# Fitting a nanobody to the loops of a UspA domain

Exposed aromatic rings and charged side chains make different demands on a binder: the rings favor burial, while the charges need water or a polar partner. This site on a UspA domain-containing protein from Actinomycetota mixes both, mostly on loops, and the binder is a nanobody.

Target sequence: MTRPVLVGWSGSEVSNRAVEVAAGFAERRGVALRVVLGWDFLDQPGYEFDPQITPEKVQKTLERAVVAVRERHPSVLITCEALMGWAPAVVTEAAEFADLLVLGRSDKTKGHFGDWSPDVLVRRVRVPVVYVP

Starting nanobody: QVQLQESGGGLVQAGGSLRLSCAASGNTSSIKGMGWYRQAPGKEREFVAAILRSGTTFYADSVKGRFTISRDNAKNTVYLQMNSLKPEDTAVYYCASSNPGYWGQGTQVTVSS

Backbone model:
Amino acid sequence: MTRPVLVGWSGSEVSNRAVEVAAGFAERRGVALRVVLGWDFLDQPGYEFDPQITPEKVQKTLERAVVAVRERHPSVLITCEALMGWAPAVVTEAAEFADLLVLGRSDKTKGHFGDWSPDVLVRRVRVPVVYVP
Amino acid sequence: QVQLQESGGGLVQAGGSLRLSCAASGNTSSIKGMGWYRQAPGKEREFVAAILRSGTTFYADSVKGRFTISRDNAKNTVYLQMNSLKPEDTAVYYCASSNPGYWGQGTQVTVSS
């Protein structure tokens, strides 16, 4: 019915802050929060590389990351999905169905946005974008 | 501090084969895995294959059984053997390092019918 606030999560501290900020936006706007993690075997969440990574482990990691946010924002419907793919492409596609996109200013720019300047991502995304420091 | 250089792209007939190479130089001891992504015209970049320092390999479903990734640790070089090529494999292929901080410049693969 209504378009959610969308936030990208990468497992970094800045992306944790982005999820919290996005939950606040969703609460004030009376809409859902959709948390997405774009990942693949070379671009895993967090800083520690797991040679035994599986899609199930990644989804569980994302679920754990939002537990406390759900508790702090019980009125916000929060969904979270780990989607295998190149993270900027995952985020760009998901943003087509969002009211607002929130992203951490990434300490992973080489991995997620290294070949993509913020200017390239912004041109492909047609909704407002908030970068959280 | 890491440079990645691709080679081996080109034009090939459907059903044919190509072998891509990616040579890493610089501070390569920090690399825990290398792999390949591709981007077709008008589409988003997608994961193709990866090989970890341990030798463990991963493949996108669309290339399993047709593509083989391998590594020559002495040369810091990763290879992508692409067999049974289809027109839908046409793309720019990019080499990438783990925790993706480094990308190659890309090499064009064109598969004609």
């Amino acid at each position: 019915m209504t378009r959610p606030v969308l936030v990208g999560w990468s497992g970094s501290e800045v992306s944790n802050r982005a999820v919290e900020v996005a939950a606040g936006f969703a609460e004030r706007r009376g809409v859902a929060l959709r948390v997405v993690l774009g990942w693949d075997f070379l671009d895993q969440p967090g800083y520690e590389f797991d040679p035994q990574i599986t899609p199930e482990k990644v989804q569980k990691t994302l679920e754990r990351a939002v537990v406390a946010v759900r508790e702090r924002h019980p009125s916000v419907l929060i969904t979270c999905e780990a989607l295998m793919g190149w993270a900027p492409a995952v985020v760009t596609e998901a943003a087509e169905f969002a009211d607002l996109l929130v992203l951490g200013r990434s300490d992973k720019t080489k991995g997620h946005f290294g070949d993509w300047s913020p200017d390239v991502l912004v041109r492909r995304v047609r909704v407002p974008v908030v970068y959280v420091p | 501090q890491v440079q990645l250089q691709e080679s081996g792209g080109g034009l090939v007939q459907a059903g044919g084969s190509l072998r891509l190479s990616c040579a890493a130089s610089g501070n390569t001891s920090s690399i825990k895995g290398m792999g390949w992504y591709r981007q077709a015209p008008g589409k988003e970049r997608e994961f193709v294959a990866a090989i970890l320092r341990s030798g463990t390999t991963f493949y996108a479903d669309s290339v399993k059984g047709r593509f083989t990734i391998s590594r020559d640790n002495a040369k810091n070089t990763v290879y992508l053997q692409m067999n049974s090529l289809k027109p839908e494999d046409t793309a720019v292929y990019y080499c990438a390092s783990s925790n993706p901080g480094y990308w190659g410049q890309g090499t064009q693969v064109t598969v004609s019918s």

Numbering runs sequentially along each chain, not by an antibody scheme. All structures, and all verdicts on whether binding rises, falls or holds, come from computation rather than experiment.

The starting nanobody's framework meets target D40, F41, L42 and W86, while its three CDR loops converge on target F49. Each mutant is built on the best design so far and compared with it, and its replacements are kept only if it comes out ahead.

## 1. What does L52S+F58L do in CDR2?

Predicted binding is greatly reduced. Binder L52 rests against target F49 and P51, and binder F58 against target F41. The mutant has no reliable pose, but shrinking both side chains plausibly strips nonpolar cover from these rings.

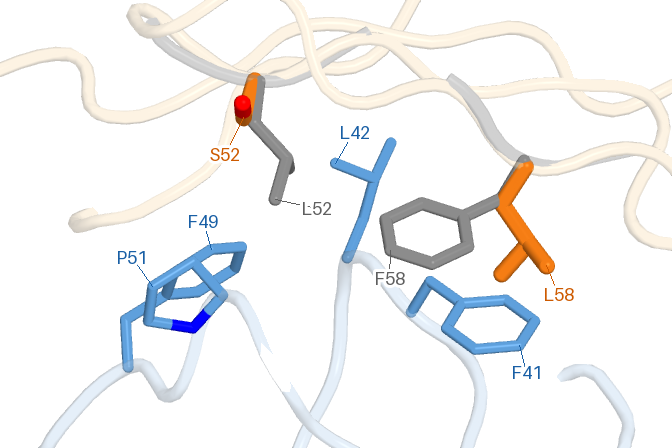
L52S+F58L overlaid on the earlier pose near target F41, F49 and P51, with old side chains gray, new ones orange and target residues blue. These views use one predicted model apiece and draw its polar contacts as dashes; the description keeps to bonds found in a majority of the models.

## 2. How does G33A fare in CDR1?

It is expected to reduce affinity. Binder G33 only grazes target L42, and adding a methyl group leaves the binding mode uncertain. The position may need glycine's small size or its backbone freedom.

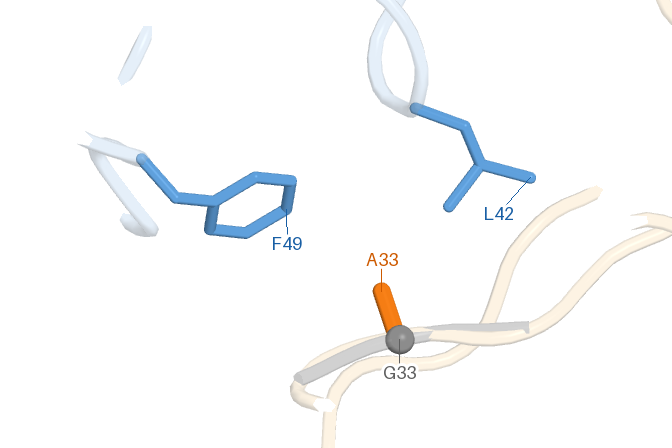
G33A on the earlier pose, beside target L42 and F49.

## 3. What about G33A+A50F+S98T?

This mutant scores far below the starting design, with no dependable pose. Binder A50 sits against target L42, and binder S98 against target F49. Crowding is plausible, since all three residues grow, though G33A is already unfavorable alone.

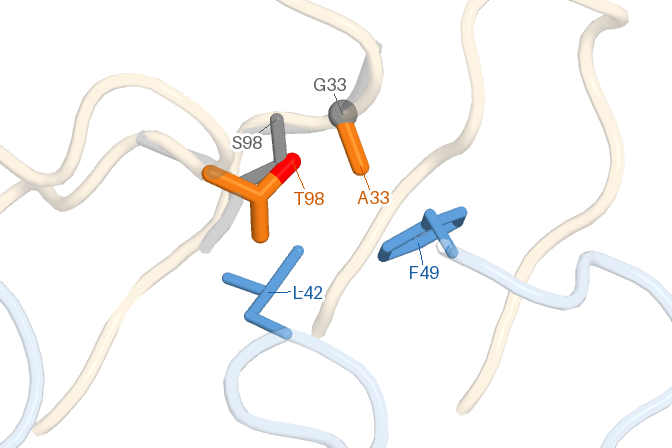
G33A and S98T on the earlier pose, near target L42 and F49.

## 4. What comes of T28I+S98K+N99Q?

The predicted effect is strongly positive, making this the best design so far. In CDR3, S98 reached only target F49, whereas K98 lies along target L42, F49 and F113 and forms a salt bridge with D43. Lysine seems well suited here, offering a hydrocarbon stem to the nonpolar residues and a charged tip to the acid.

Binder Q99 hydrogen-bonds to the backbone of target Y47, which N99 only brushed, and CDR2 gains contacts with target P51 and I53. Position 28 makes no steady contact either way. No replacement can be credited alone.

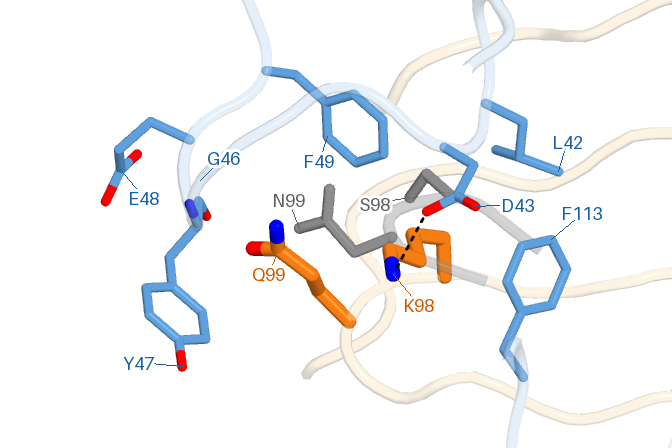
S98K and N99Q among target L42, D43, Y47, F49 and F113.

## 5. What happens with G101I in CDR3?

Predicted binding is improved, and I101 joins the best design so far. Glycine hardly reached target H112 and F113. Isoleucine nestles against both, along with T109 and G111, and its backbone hydrogen-bonds to that of T109. Binder Y102 also meets target T109, although binder A96 loses F113. The branched side chain probably fills space and steadies the backbone pairing.

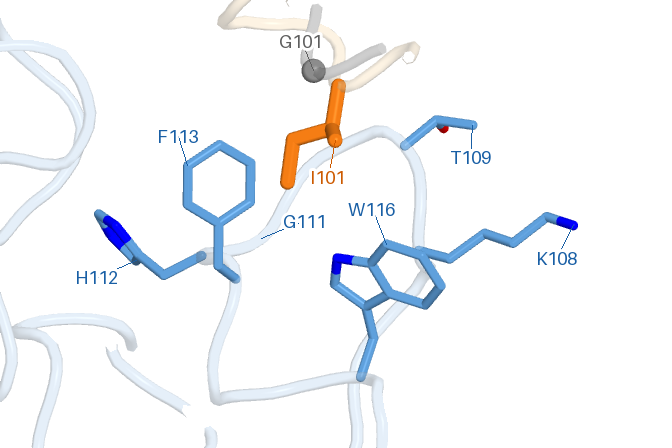
G101I with target T109, G111, H112 and F113.

## 6. How does G35D+T56I compare?

It underperforms badly in silico and cannot be placed with confidence. Binder G35 lies just within reach of target L42, and binder T56 touches target P51. Burying an acid beside leucine could be costly, but the two replacements are not tested separately.

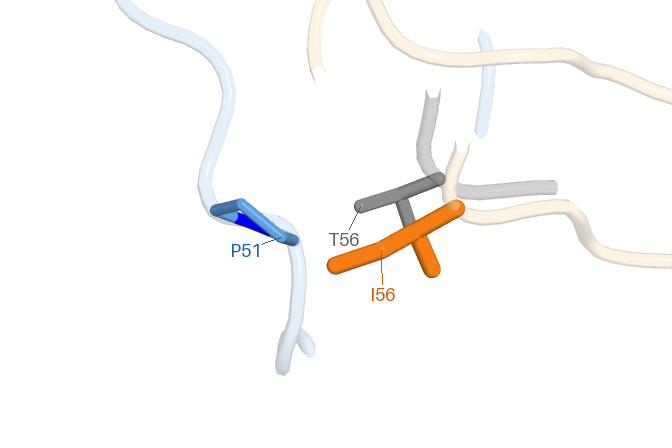
T56I on the earlier pose, next to target P51.

## 7. What is the effect of P100G?

It is expected to reduce affinity sharply, and no clear pose emerges. Binder P100 only skims target T109, so contacts do not explain the loss. Proline's rigid ring may hold CDR3 in a shape that glycine cannot maintain.

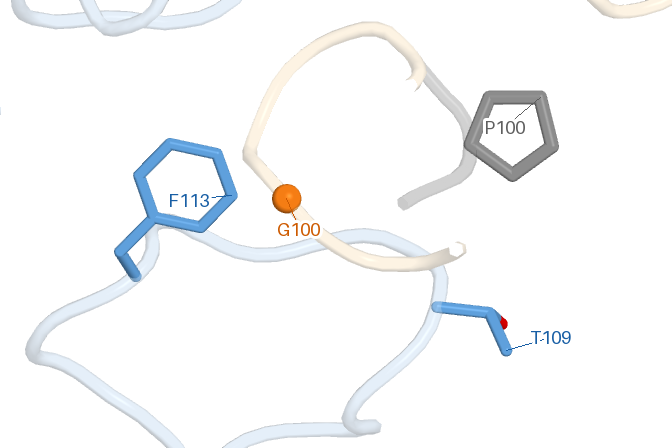
P100G on the earlier pose, near target T109 and F113.

## 8. Where does G33V+Q99F+I101E lead?

The predicted effect is strongly negative. Binder V33 meets target F49, and binder F99 spreads across target Y47, E48 and F49. However, E101 gives up isoleucine's packing and backbone hydrogen bond, only grazing target K108. The pose shifts, and CDR2 loses target I53. Glutamate looks poorly matched to isoleucine's niche, though the other replacements may contribute.

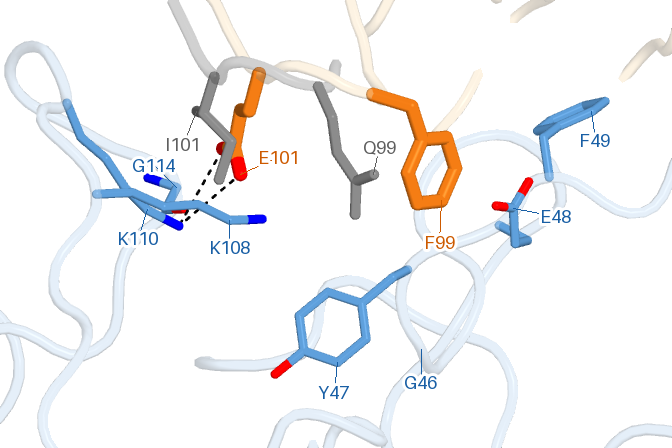
Q99F and I101E near target Y47, E48, F49 and K108.

## 9. Does T56V+F58I+I101L change the prediction?

Yes, predicted binding is much reduced, and the pose becomes unreliable. Binder T56 touched target P51, F58 spanned target F41, P51 and I53, and I101 fitted the target loop from T109 to F113. All the new residues are hydrophobic, suggesting that shape matters at one or more of these positions.

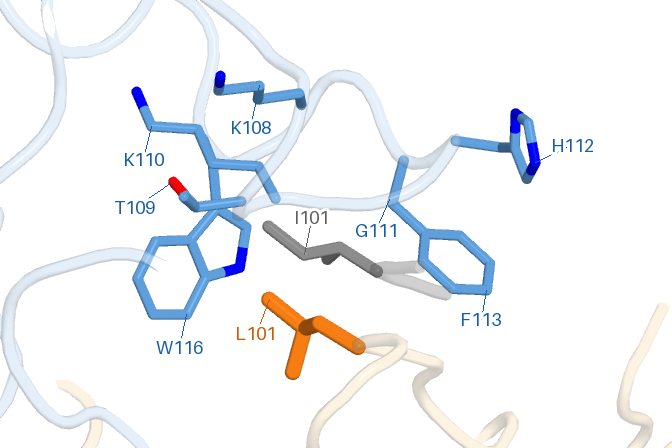
I101L beside target T109, G111, H112 and F113.

## 10. What does G33S+A96T bring?

It scores far below the best design so far. Binder S33 gains contact with target F49, and T96 with target L42, which A96 scarcely reached. Meanwhile, the salt bridge from binder K98 to target D43 and the backbone bond from binder I101 to target T109 disappear. The added bulk may nudge CDR3 out of position.

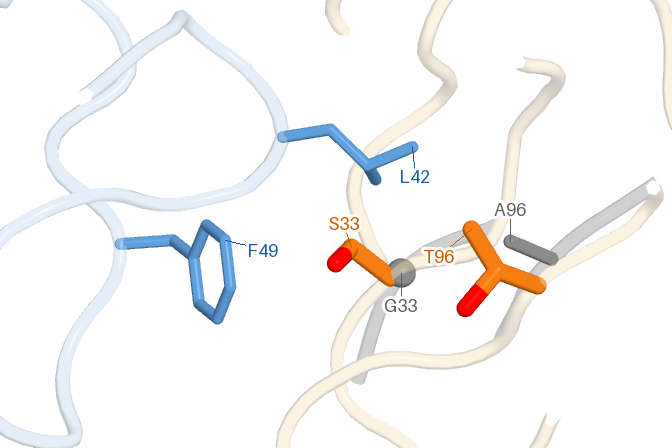
G33S and A96T beside target L42 and F49.

## 11. How is L52F+Q99H received?

The pair is expected to reduce affinity substantially. Binder F52 meets target F49 as leucine did, and H99 keeps target Y47 while adding F49. Farther off, binder I101 loses its backbone bond to target T109, and binder Y102 loses contact with the same residue. The local contacts do not explain why.

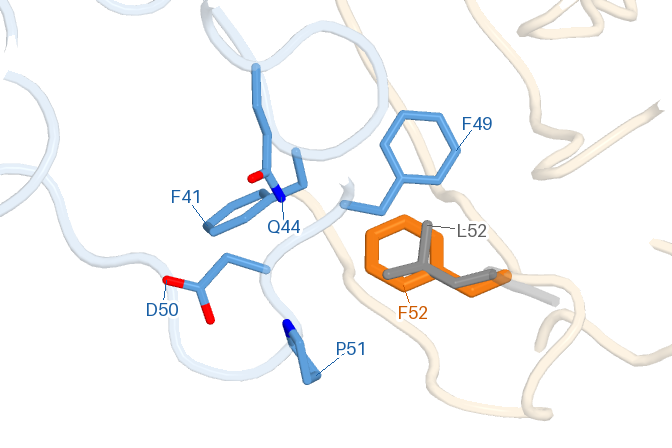
L52F near target F41, F49 and P51.

## 12. What follows from K98D+Q99N+I101G?

Predicted binding is severely reduced, with no trustworthy pose. Aspartate puts a negative charge where binder K98 paired with target D43, and glycine removes the side chain that met target H112 and F113. Either could explain the loss, and the effect of shortening binder Q99, beside target Y47, cannot be separated out.

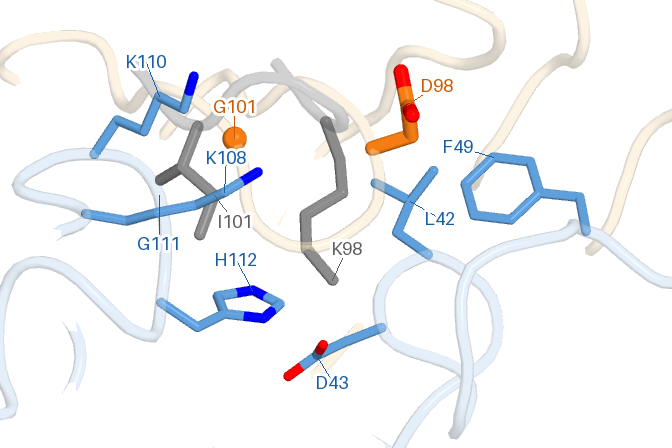
K98D and I101G near target L42, D43, F49 and H112.

## 13. How does S54D+Q99N perform?

It outperforms its parent in silico and becomes the best design so far. In CDR2, D54 rests on target P51, which serine only brushed. The restored N99 hydrogen-bonds to the backbone of target Y47, whereas Q99 was by now merely lying against that residue.

Elsewhere, binder K32 gains a salt bridge with target E48, and binder L52 and A96 regain target P51 and F113, respectively. The loops may be better seated overall, though neither replacement is isolated.

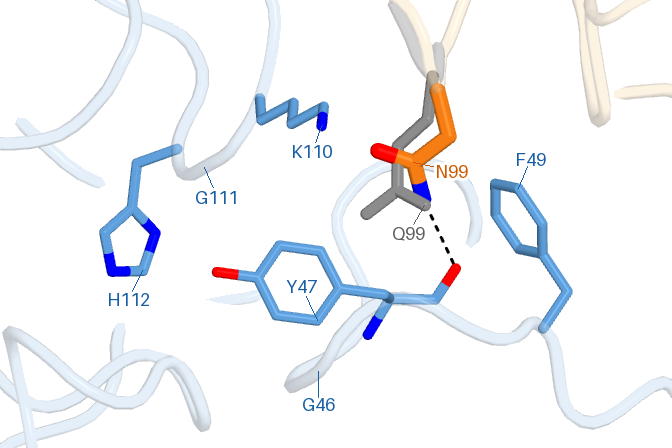
Q99N beside target G46, Y47 and F49.

## 14. What results from G35P+L52I+N99R?

The predicted effect is large and negative, and the pose is unresolved. Proline restricts the backbone at binder position 35, near target L42. Isoleucine alters the shape presented to target F49 and P51, and arginine replaces the small amide bonded to target Y47. Any of these could be responsible.

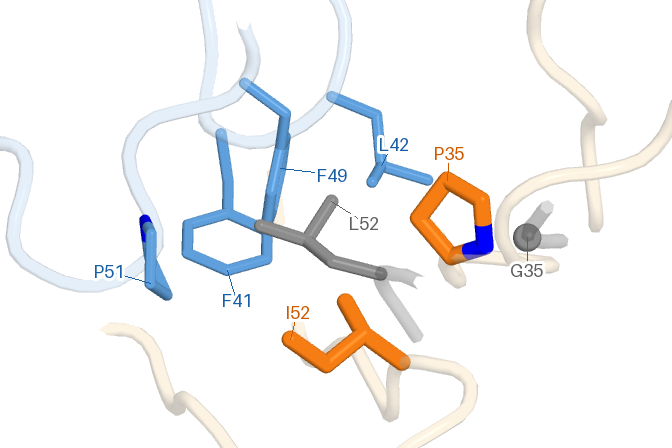
G35P and L52I on either side of the comparison, with target F41, L42, F49 and P51.

## 15. What does reverting with I28T+K98S+I101G show?

This mutant scores far below the best design so far. Binder S98 keeps target F49 but loses L42, F113 and the D43 salt bridge. Binder G101 no longer bonds to target T109 and only skims that loop, while the bridge from binder K32 to target E48 also goes. Position 28 still has no steady contact, which points to the CDR3 pair as the likely cause.

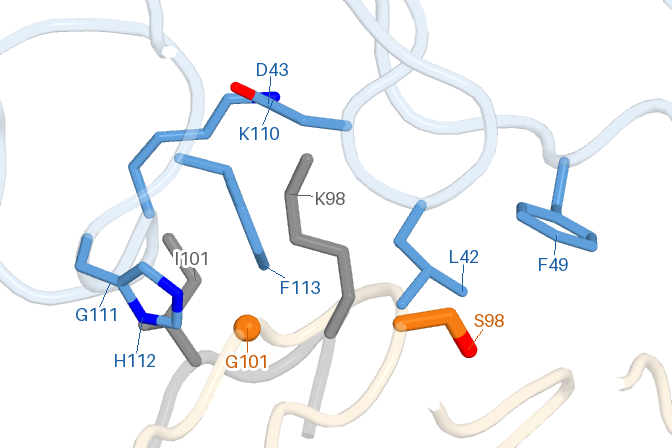
K98S and I101G with target L42, D43, F49 and F113.

## 16. What about T56Y+A96F+I101R?

These replacements are expected to reduce affinity greatly, and no convincing pose remains. Binder T56 touches target P51, while binder A96 and I101 both meet target F113. Larger residues may not fit, and arginine would bring positive charge near target K110.

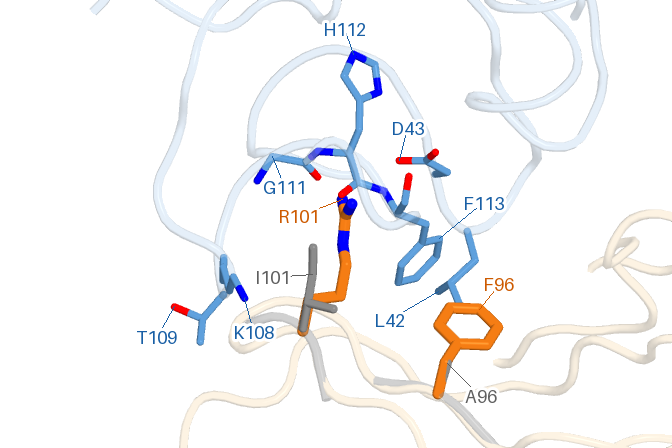
A96F and I101R on the earlier pose, near target L42, T109 and F113.

## 17. What does G33V do on its own?

Predicted binding is sharply reduced. Valine presses on target L42 and F49, which glycine hardly touched, but binder K32 loses its bridge to target E48, A96 loses target F113, and I101 loses its backbone bond to target T109. As with alanine and serine, a side chain here seems to disturb the surrounding fit.

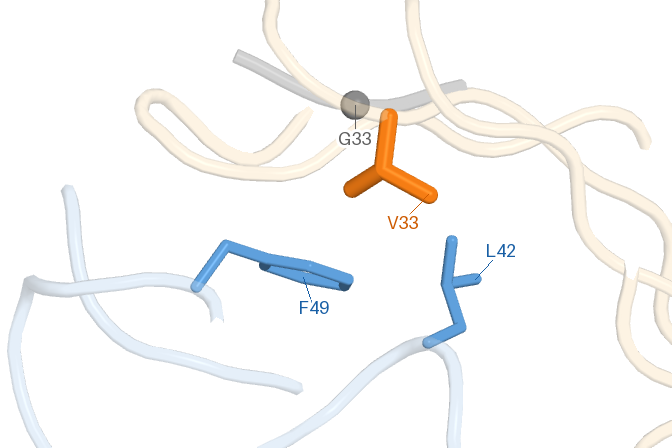
G33V beside target L42 and F49.

## 18. How does L52V+K98Y turn out?

It underperforms by a wide margin in silico, without a settled pose. Valine has less reach toward target F49 and P51 than binder L52. Tyrosine might cover the nonpolar neighbors of binder K98, but it cannot form the salt bridge with target D43.

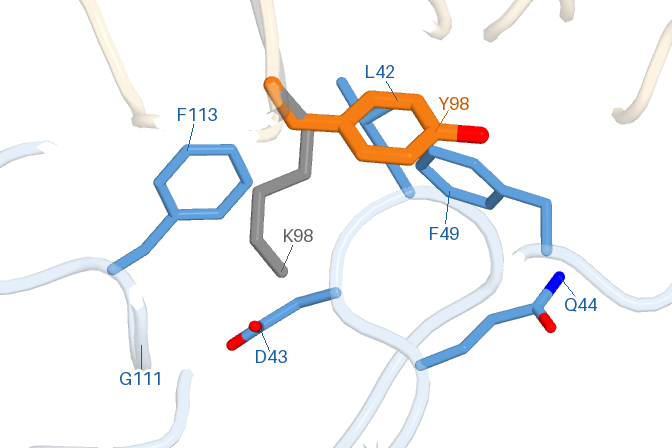
K98Y on the earlier pose, among target L42, D43, F49 and F113.

## What this target wants from a binder

The best design overall is mutant 13, carrying T28I+S54D+S98K+G101I. It scores far above the start and has a confidently modelled interface.

Final nanobody: QVQLQESGGGLVQAGGSLRLSCAASGNISSIKGMGWYRQAPGKEREFVAAILRDGTTFYADSVKGRFTISRDNAKNTVYLQMNSLKPEDTAVYYCASKNPIYWGQGTQVTVSS

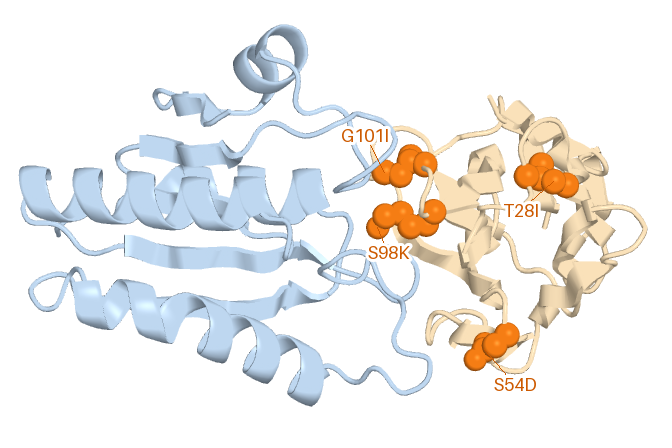
The final complex, with the target pale blue, the binder pale orange and side chains that differ from the start as orange spheres.

In CDR3, the predictions favor lysine at 98 to cross target L42, F49 and F113 and pair with D43. They also favor a small amide at 99 for the backbone of target Y47, rigid proline at 100, and isoleucine at 101 to fit the target loop around T109 and F113.

In CDR2, the favored design covers target F41, F49, P51 and I53 with nonpolar L52 and F58, while D54 and T56 also touch P51. In CDR1, K32 pairs with target E48. The framework, never varied here, sets Y37 and F47 against target D40 and L42, and R45 and W103 against target W86, with E44 bridging to target R124.

The predictions argue most clearly against adding a side chain at binder G33 or swapping P100 for glycine. Enlarging binder G35, A50 or A96, or replacing L52, F58 or K98, also fares poorly, though only in combinations. Extra nonpolar contact is not favored when it comes at the expense of the salt bridges or the backbone bond to target T109.